The target is the large ribosomal subunit protein eL31 from Methanosarcinales.

Target sequence: MVEAGEEHVYIIPLRGVKFVPRWLRSKRAVKEVFKFLEQHTKTDKTQIRLDTAISEKIWERGSQKPPSKIRIRTMKFEDGMLEAELASE

Starting nanobody, numbered sequentially along its chain: QVKLEESGGGSVQAGGSLRLSCAASGHTLSVLSMGWFRQVPGKEREGVARIRIRGGYTWYADSVRDRFTISQDNAKNTVYLQMNSLKLEDTAIYYCTLAVDVDSDYGMFERVWGQGTQVTVSS

Modelled complex:
Amino acid sequence: MVEAGEEHVYIIPLRGVKFVPRWLRSKRAVKEVFKFLEQHTKTDKTQIRLDTAISEKIWERGSQKPPSKIRIRTMKFEDGMLEAELASE
Amino acid sequence: QVKLEESGGGSVQAGGSLRLSCAASGHTLSVLSMGWFRQVPGKEREGVARIRIRGGYTWYADSVRDRFTISQDNAKNTVYLQMNSLKLEDTAIYYCTLAVDVDSDYGMFERVWGQGTQVTVSS
Repeated sequence: MVEAGEEHVYIIPLRGVKFVPRWLRSKRAVKEVFKFLEQHTKTDKTQIRLDTAISEKIWERGSQKPPSKIRIRTMKFEDGMLEAELASE
Repeated sequence: QVKLEESGGGSVQAGGSLRLSCAASGHTLSVLSMGWFRQVPGKEREGVARIRIRGGYTWYADSVRDRFTISQDNAKNTVYLQMNSLKLEDTAIYYCTLAVDVDSDYGMFERVWGQGTQVTVSS
């Protein structure tokens, strides 16, 4: 339900990665971020852009040890495009 | 690959105006959006205004809506932030920023930051 011009912060749980082989967990975690944002912002994946800092945070301990949750800030432009970036703390 | 150059800033009395500029150079066709964040020392950076280079669609923080206007000059790869009706709380370091498309198939961008320019509003 994010309207254009709104800014929202989400804490996205990533525990769903436990259902894939260990070496795929960080890759799955990035997909979980896109899936969460699609559902909670009602924005098609093709209009979601993630800051590479999000991927870097997920992968910082390698492919097998993504964080259990990640804090993301989103901003939606008037045309419906959503930029997502890593939120502090 | 993509660089930015900031200008503007300075000191002004409350109610006054300033204009910031940010010019992109290099591989500018990959720039998705440009804009400004600001930071008061000791606090987290906050977004101020952003503009999509294609189409000119904007985003503004609620605290600056109706007072600040972001615009672009595509011929110069430059965006401007016109800051009107400035308040004491607008005092901060303003950072120009770019969102650069690094993998459109995977929906990723990199954020490039300027060195920052001080805006000081006094009574």

All structures and binding effects here are computed predictions, not measurements, and may be mistaken.

## Trial 1: positions 32 and 57

What happens when the binder changes L to I at position 32, in CDR1 against target R49, and Y to G at position 57, in CDR2 against target E78 and D79?

Predicted affinity rises, and this design becomes the baseline. I32 still meets R49, while G57 only grazes the target. Binder T58 gains backbone and side-chain hydrogen bonds to E78. Removing the ring may let CDR2 settle closer, though neither change is tested alone.

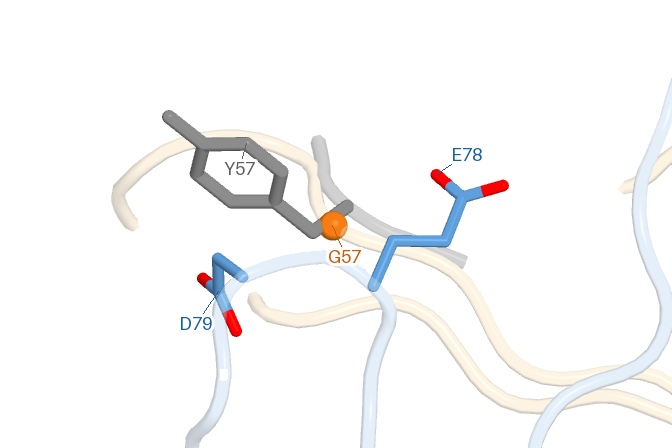
Y to G at position 57 beside target E78 and D79, with the old side chain gray, the new one orange and target residues blue. Throughout, dashed lines are the polar contacts of just the one model drawn; only those that persist from model to model count as bonds in the text.

## Trial 2: position 107

Binder G107, in CDR3, hydrogen-bonds backbone to backbone with target L50. What does G to D at position 107 do?

Predicted affinity holds steady, so the baseline stays. D107 keeps the backbone bond, touches target F34 and forms a salt bridge with K45. The cost of taking water from these charges may cancel the gain.

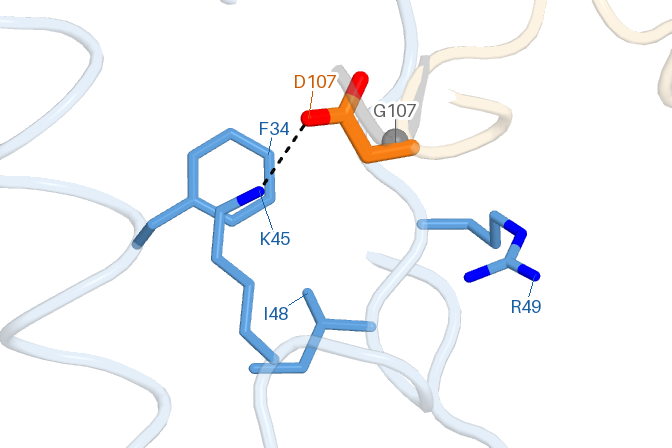
G to D at position 107, with target F34, K45, I48 and R49.

## Trial 3: positions 32 and 111

Binder I32 rests against target R49, and R111 in CDR3 forms salt bridges with target E83 and E85. How do I to F at position 32 and R to N at position 111 fare together?

The pair is predicted to destabilize the complex and is dropped. F32 touches R49 and E83, and N111 hydrogen-bonds to target D51. R111's bridges vanish, as does the one from binder R50 to E85, although others appear from binder E44 to target R73 and binder D101 to R49. Poorer pairing of the glutamates is a plausible cause, but F32 may share the blame.

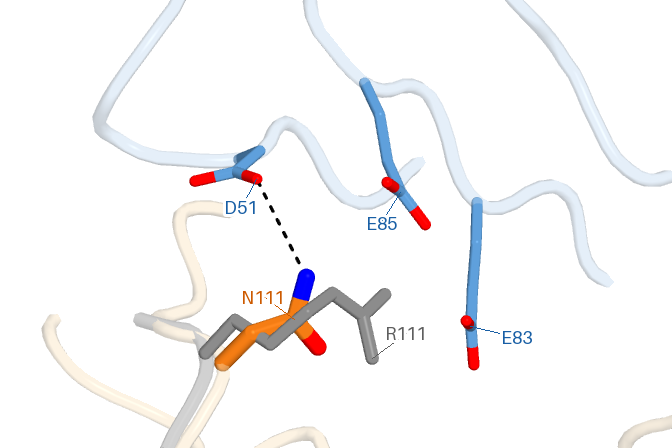
R to N at position 111, with target D51, E83 and E85.

## Trial 4: position 109

Binder F109, in CDR3, lies against target R49, L50, D51 and E83, with backbone hydrogen bonds to L50 and T52. What follows from F to L at position 109?

The result is a poorer predicted binder, so F109 stays. Leucine keeps the backbone bonds but no longer nestles against L50. It probably covers this surface less fully than a broad, flat ring.

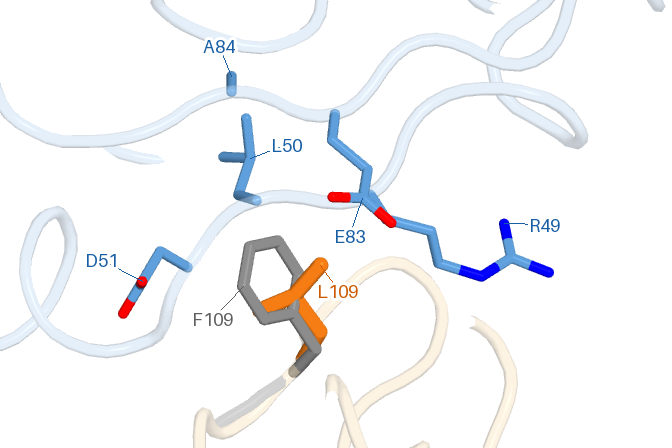
F to L at position 109, with target R49, L50, D51, E83 and A84.

## Trial 5: position 57

Binder G57 makes only glancing contact with target F77, E78 and D79. What about G to K at position 57?

Predicted affinity falls, and glycine is retained. K57 touches the acidic E78 and D79 but forms no salt bridge. Together with the earlier tyrosine, this suggests that room or backbone flexibility matters more here than side-chain contact.

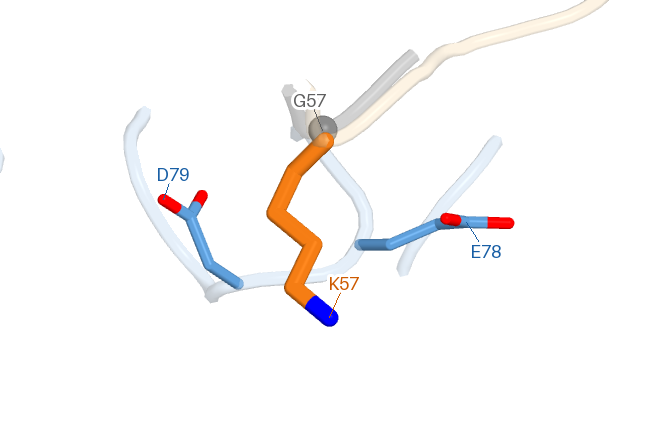
G to K at position 57, with target E78 and D79.

## Trial 6: position 109

What is the effect of F to S at position 109, where the binder's ring covers target R49, L50, D51 and E83?

This change is predicted to destabilize the complex and is set aside. Serine preserves the backbone bonds to target L50 and T52 but loses the side-chain packing. As with leucine, those bonds apparently cannot make up for the missing ring.

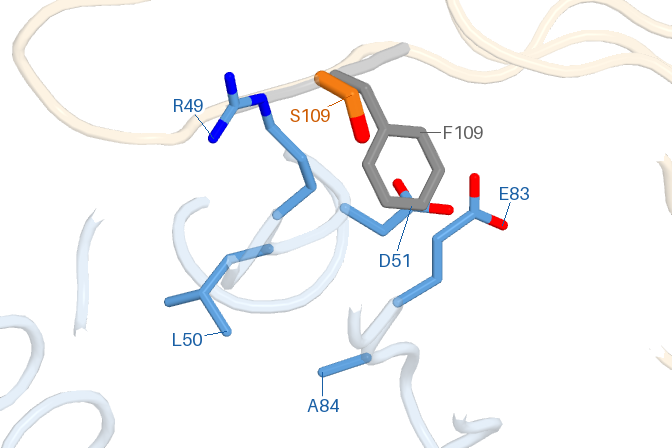
F to S at position 109, with target R49, L50, D51, E83 and A84.

## Trial 7: position 33

Binder S33, in CDR1, hydrogen-bonds to target E83. How does S to V at position 33 compare?

It is neither a better nor a poorer predicted binder, and serine remains. Valine gives up the bond and leans on target F77, seemingly an even trade of polar for hydrophobic contact.

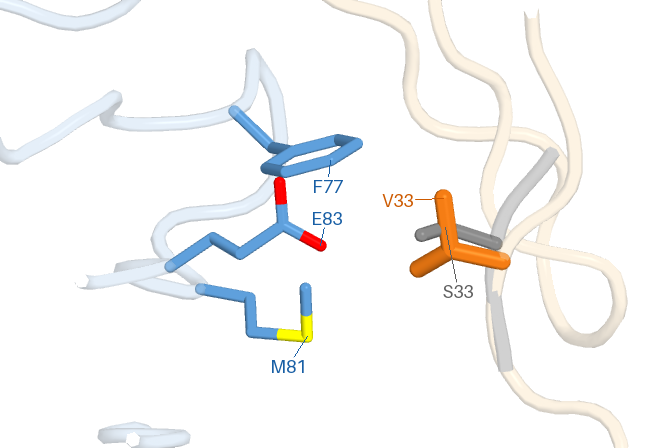
S to V at position 33, with target F77, M81 and E83.

## Trial 8: position 107

What comes of G to K at position 107, where the binder's backbone bonds to target L50?

Predicted affinity is about the same, leaving the baseline in place. K107 keeps that bond and touches target F34 and K45. Since either charge is tolerated, this position probably contributes mainly through its backbone.

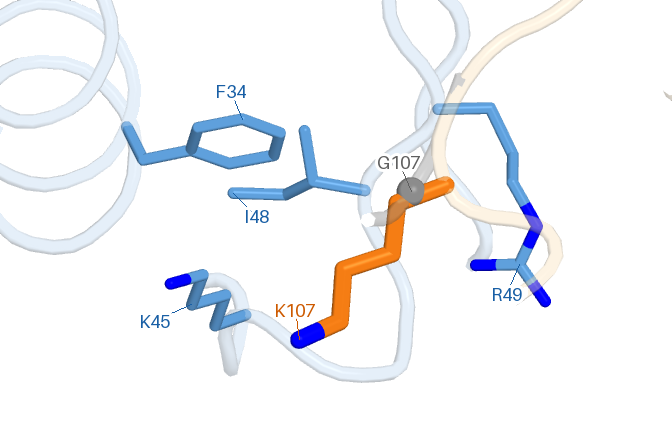
G to K at position 107, with target F34, K45, I48 and R49.

## Trial 9: position 110

In the baseline, CDR3 residue E110 only brushes target T52. Does E to D at position 110 matter?

The complex is predicted to be about as stable, so E110 is kept. The shorter aspartate sits against T52 and hydrogen-bonds to it, perhaps merely replacing bonds to water.

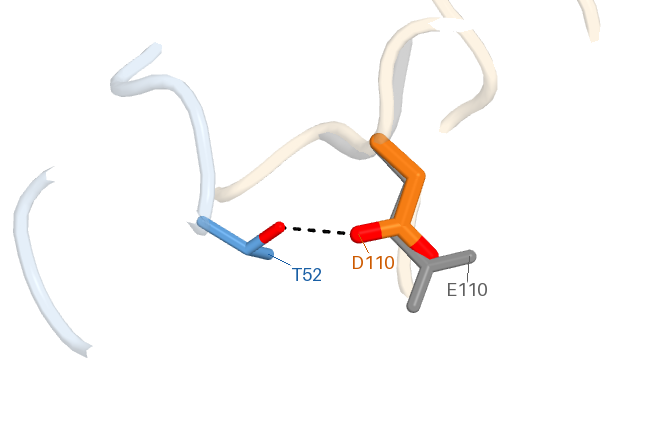
E to D at position 110, with target T52.

## Trial 10: position 58

Binder T58, in CDR2, hydrogen-bonds to target E78 through backbone and side chain. Where does T to Y at position 58 lead?

Predicted affinity shows no clear shift, and the baseline stands. Tyrosine loses the bonds but lies against E78, which may compensate.

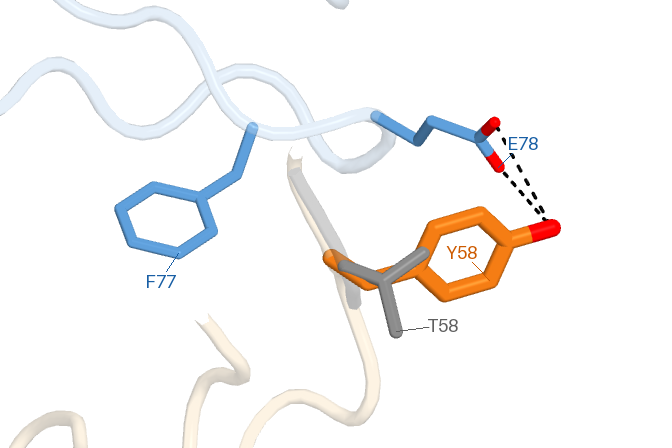
T to Y at position 58, with target F77 and E78.

## Trial 11: positions 51 and 106

Binder I51 in CDR2 scarcely reaches target F77, and Y106 in CDR3 scarcely reaches target F34. What do I to Y at position 51 and Y to F at position 106 bring?

They yield a poorer predicted binder and are not kept. Both new residues remain marginal to the interface, so the contacts explain neither the decline nor which change causes it.

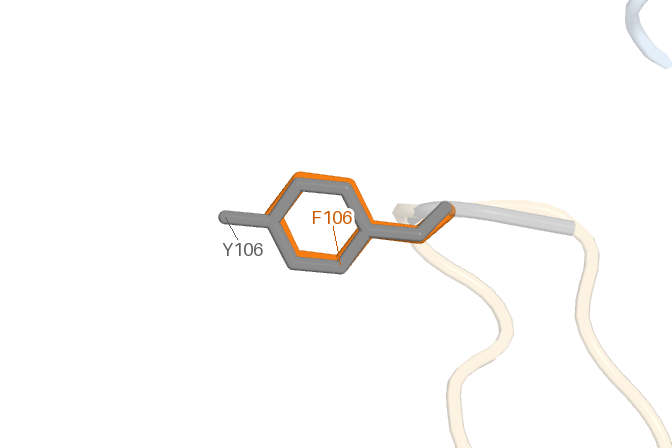
Y to F at position 106, with no target residue near enough to draw.

## Trial 12: position 52

Binder R52, in CDR2, lies along target F77, D79 and M81 and forms a salt bridge with D79. What happens with R to N at position 52?

The change is predicted to stabilize the complex, giving a new baseline. N52 touches the same residues and hydrogen-bonds to D79. Binder I32 now reaches M81, S33 meets F77, and the G57 backbone bonds to D79. The compact side chain probably lets both loops fit more closely, outweighing the lost bridge.

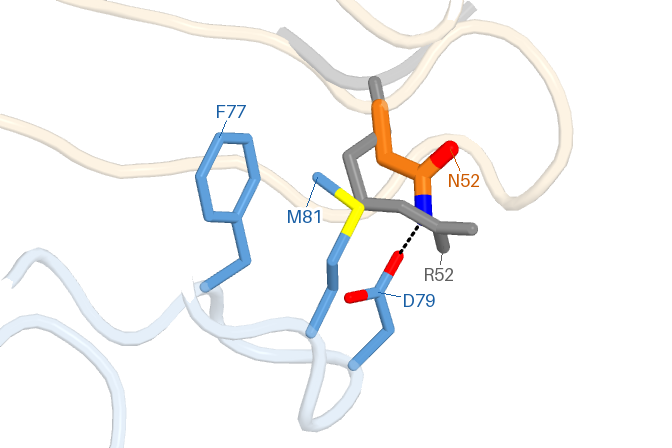
R to N at position 52, with target F77, D79 and M81.

## Trial 13: positions 52 and 108

Binder N52 bonds to target D79, while M108 in CDR3 sits among target F34, L50, T52 and S55. How does N to R at position 52 combine with M to F at position 108?

Predicted affinity falls, so both are discarded. F108 additionally reaches target V30, and R52 regains its salt bridge, but the contacts just won by I32, S33 and G57 disappear. That reversal points toward the arginine.

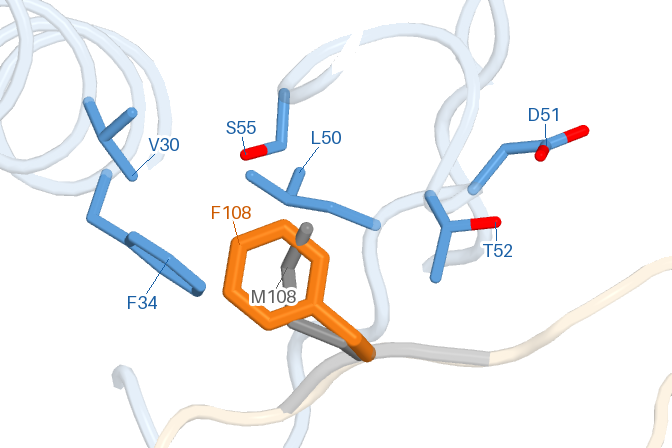
M to F at position 108, with target V30, F34, L50, D51, T52 and S55.

## Trial 14: position 108

What does M to F at position 108 do alone, in methionine's place among target F34, L50, T52 and S55?

It makes a comparable predicted binder, and M108 stays. The ring adds contact with target V30, while binder R54 comes near the like-charged target R49, possibly offsetting it. This supports arginine as the cause of the previous decline.

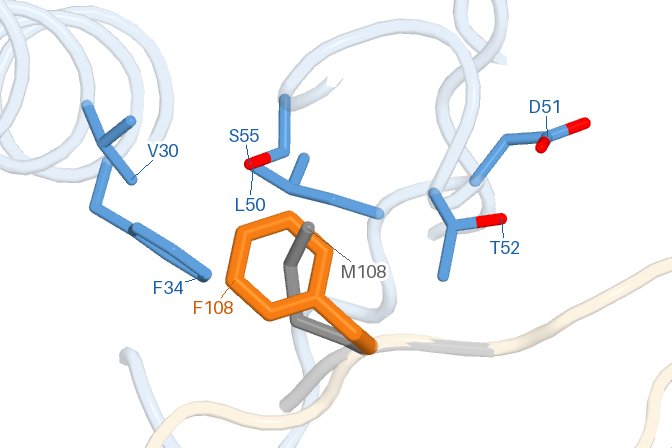
M to F at position 108 alone, with target V30, F34, L50, D51, T52 and S55.

## Trial 15: position 55

Binder G55, in CDR2, skims target D79. What results from G to S at position 55?

Predicted affinity is essentially unchanged, as is the baseline. Serine touches and hydrogen-bonds to D79, but binder G57 loses its own bond there, and binder R54 nears target R49. Gains and losses seem to cancel.

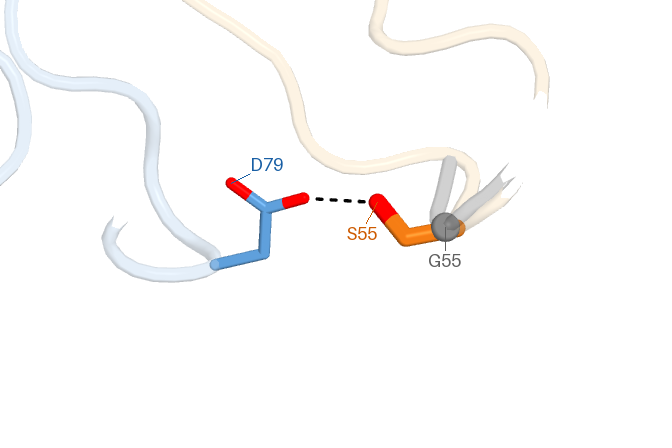
G to S at position 55, with target D79.

## Trial 16: positions 57 and 58

The binder's G57 backbone bonds to target D79, and T58 bonds to target E78. What about G to H at position 57 with T to I at position 58?

Predicted affinity falls sharply, and the baseline is retained. H57 presses against E78 and D79, I58 hardly meets the target, and those hydrogen bonds are gone. Binder S33 and W59 also lose their packing against target F77, and N52 against D79. Bulk at 57 may push CDR2 away, although the two changes cannot be separated.

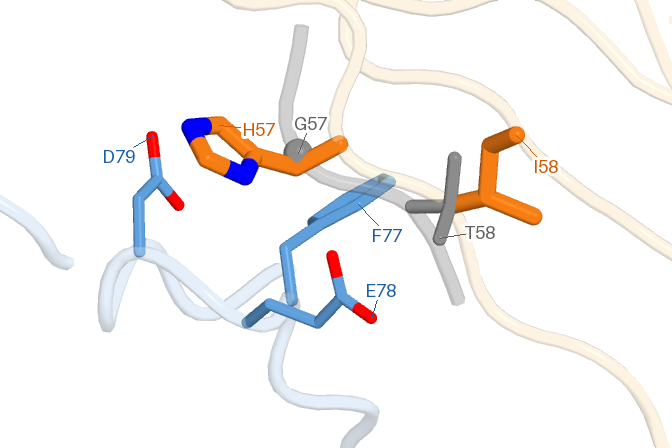
G to H at position 57 and T to I at position 58, with target F77, E78 and D79.

## What the target favors

The best design, from trial 12, is a better predicted binder than the start. It carries L to I at position 32, R to N at position 52 and Y to G at position 57.

Final sequence: QVKLEESGGGSVQAGGSLRLSCAASGHTLSVISMGWFRQVPGKEREGVARINIRGGGTWYADSVRDRFTISQDNAKNTVYLQMNSLKLEDTAIYYCTLAVDVDSDYGMFERVWGQGTQVTVSS

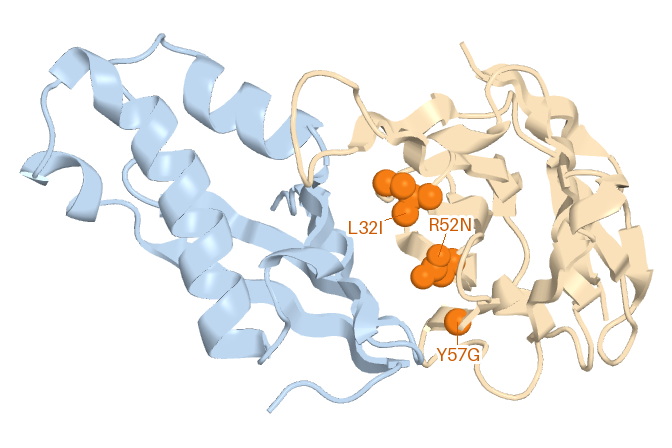
The final complex, with the target pale blue, the binder pale orange and side chains differing from the start as orange spheres.

The predictions favor a close-fitting CDR2 around target F77, E78, D79 and M81, with compact, polar asparagine at binder position 52 and glycine at 57. In CDR3, they favor an aromatic ring at 109, backbone pairing with target L50 and T52, and a large hydrophobic residue at 108.

Binder R50 and R111 supply positive charge to target E83 and E85, and W59 covers target M75 and F77, though none is tested alone. Binder positions 33, 55, 58, 107 and 110 tolerate the single changes tried, without predicted gain.

The predictions argue against arginine at 52, bulk at 57 and smaller side chains at 109. Against this target, an extra hydrogen bond or salt bridge appears to count for less than the fit of the whole loop.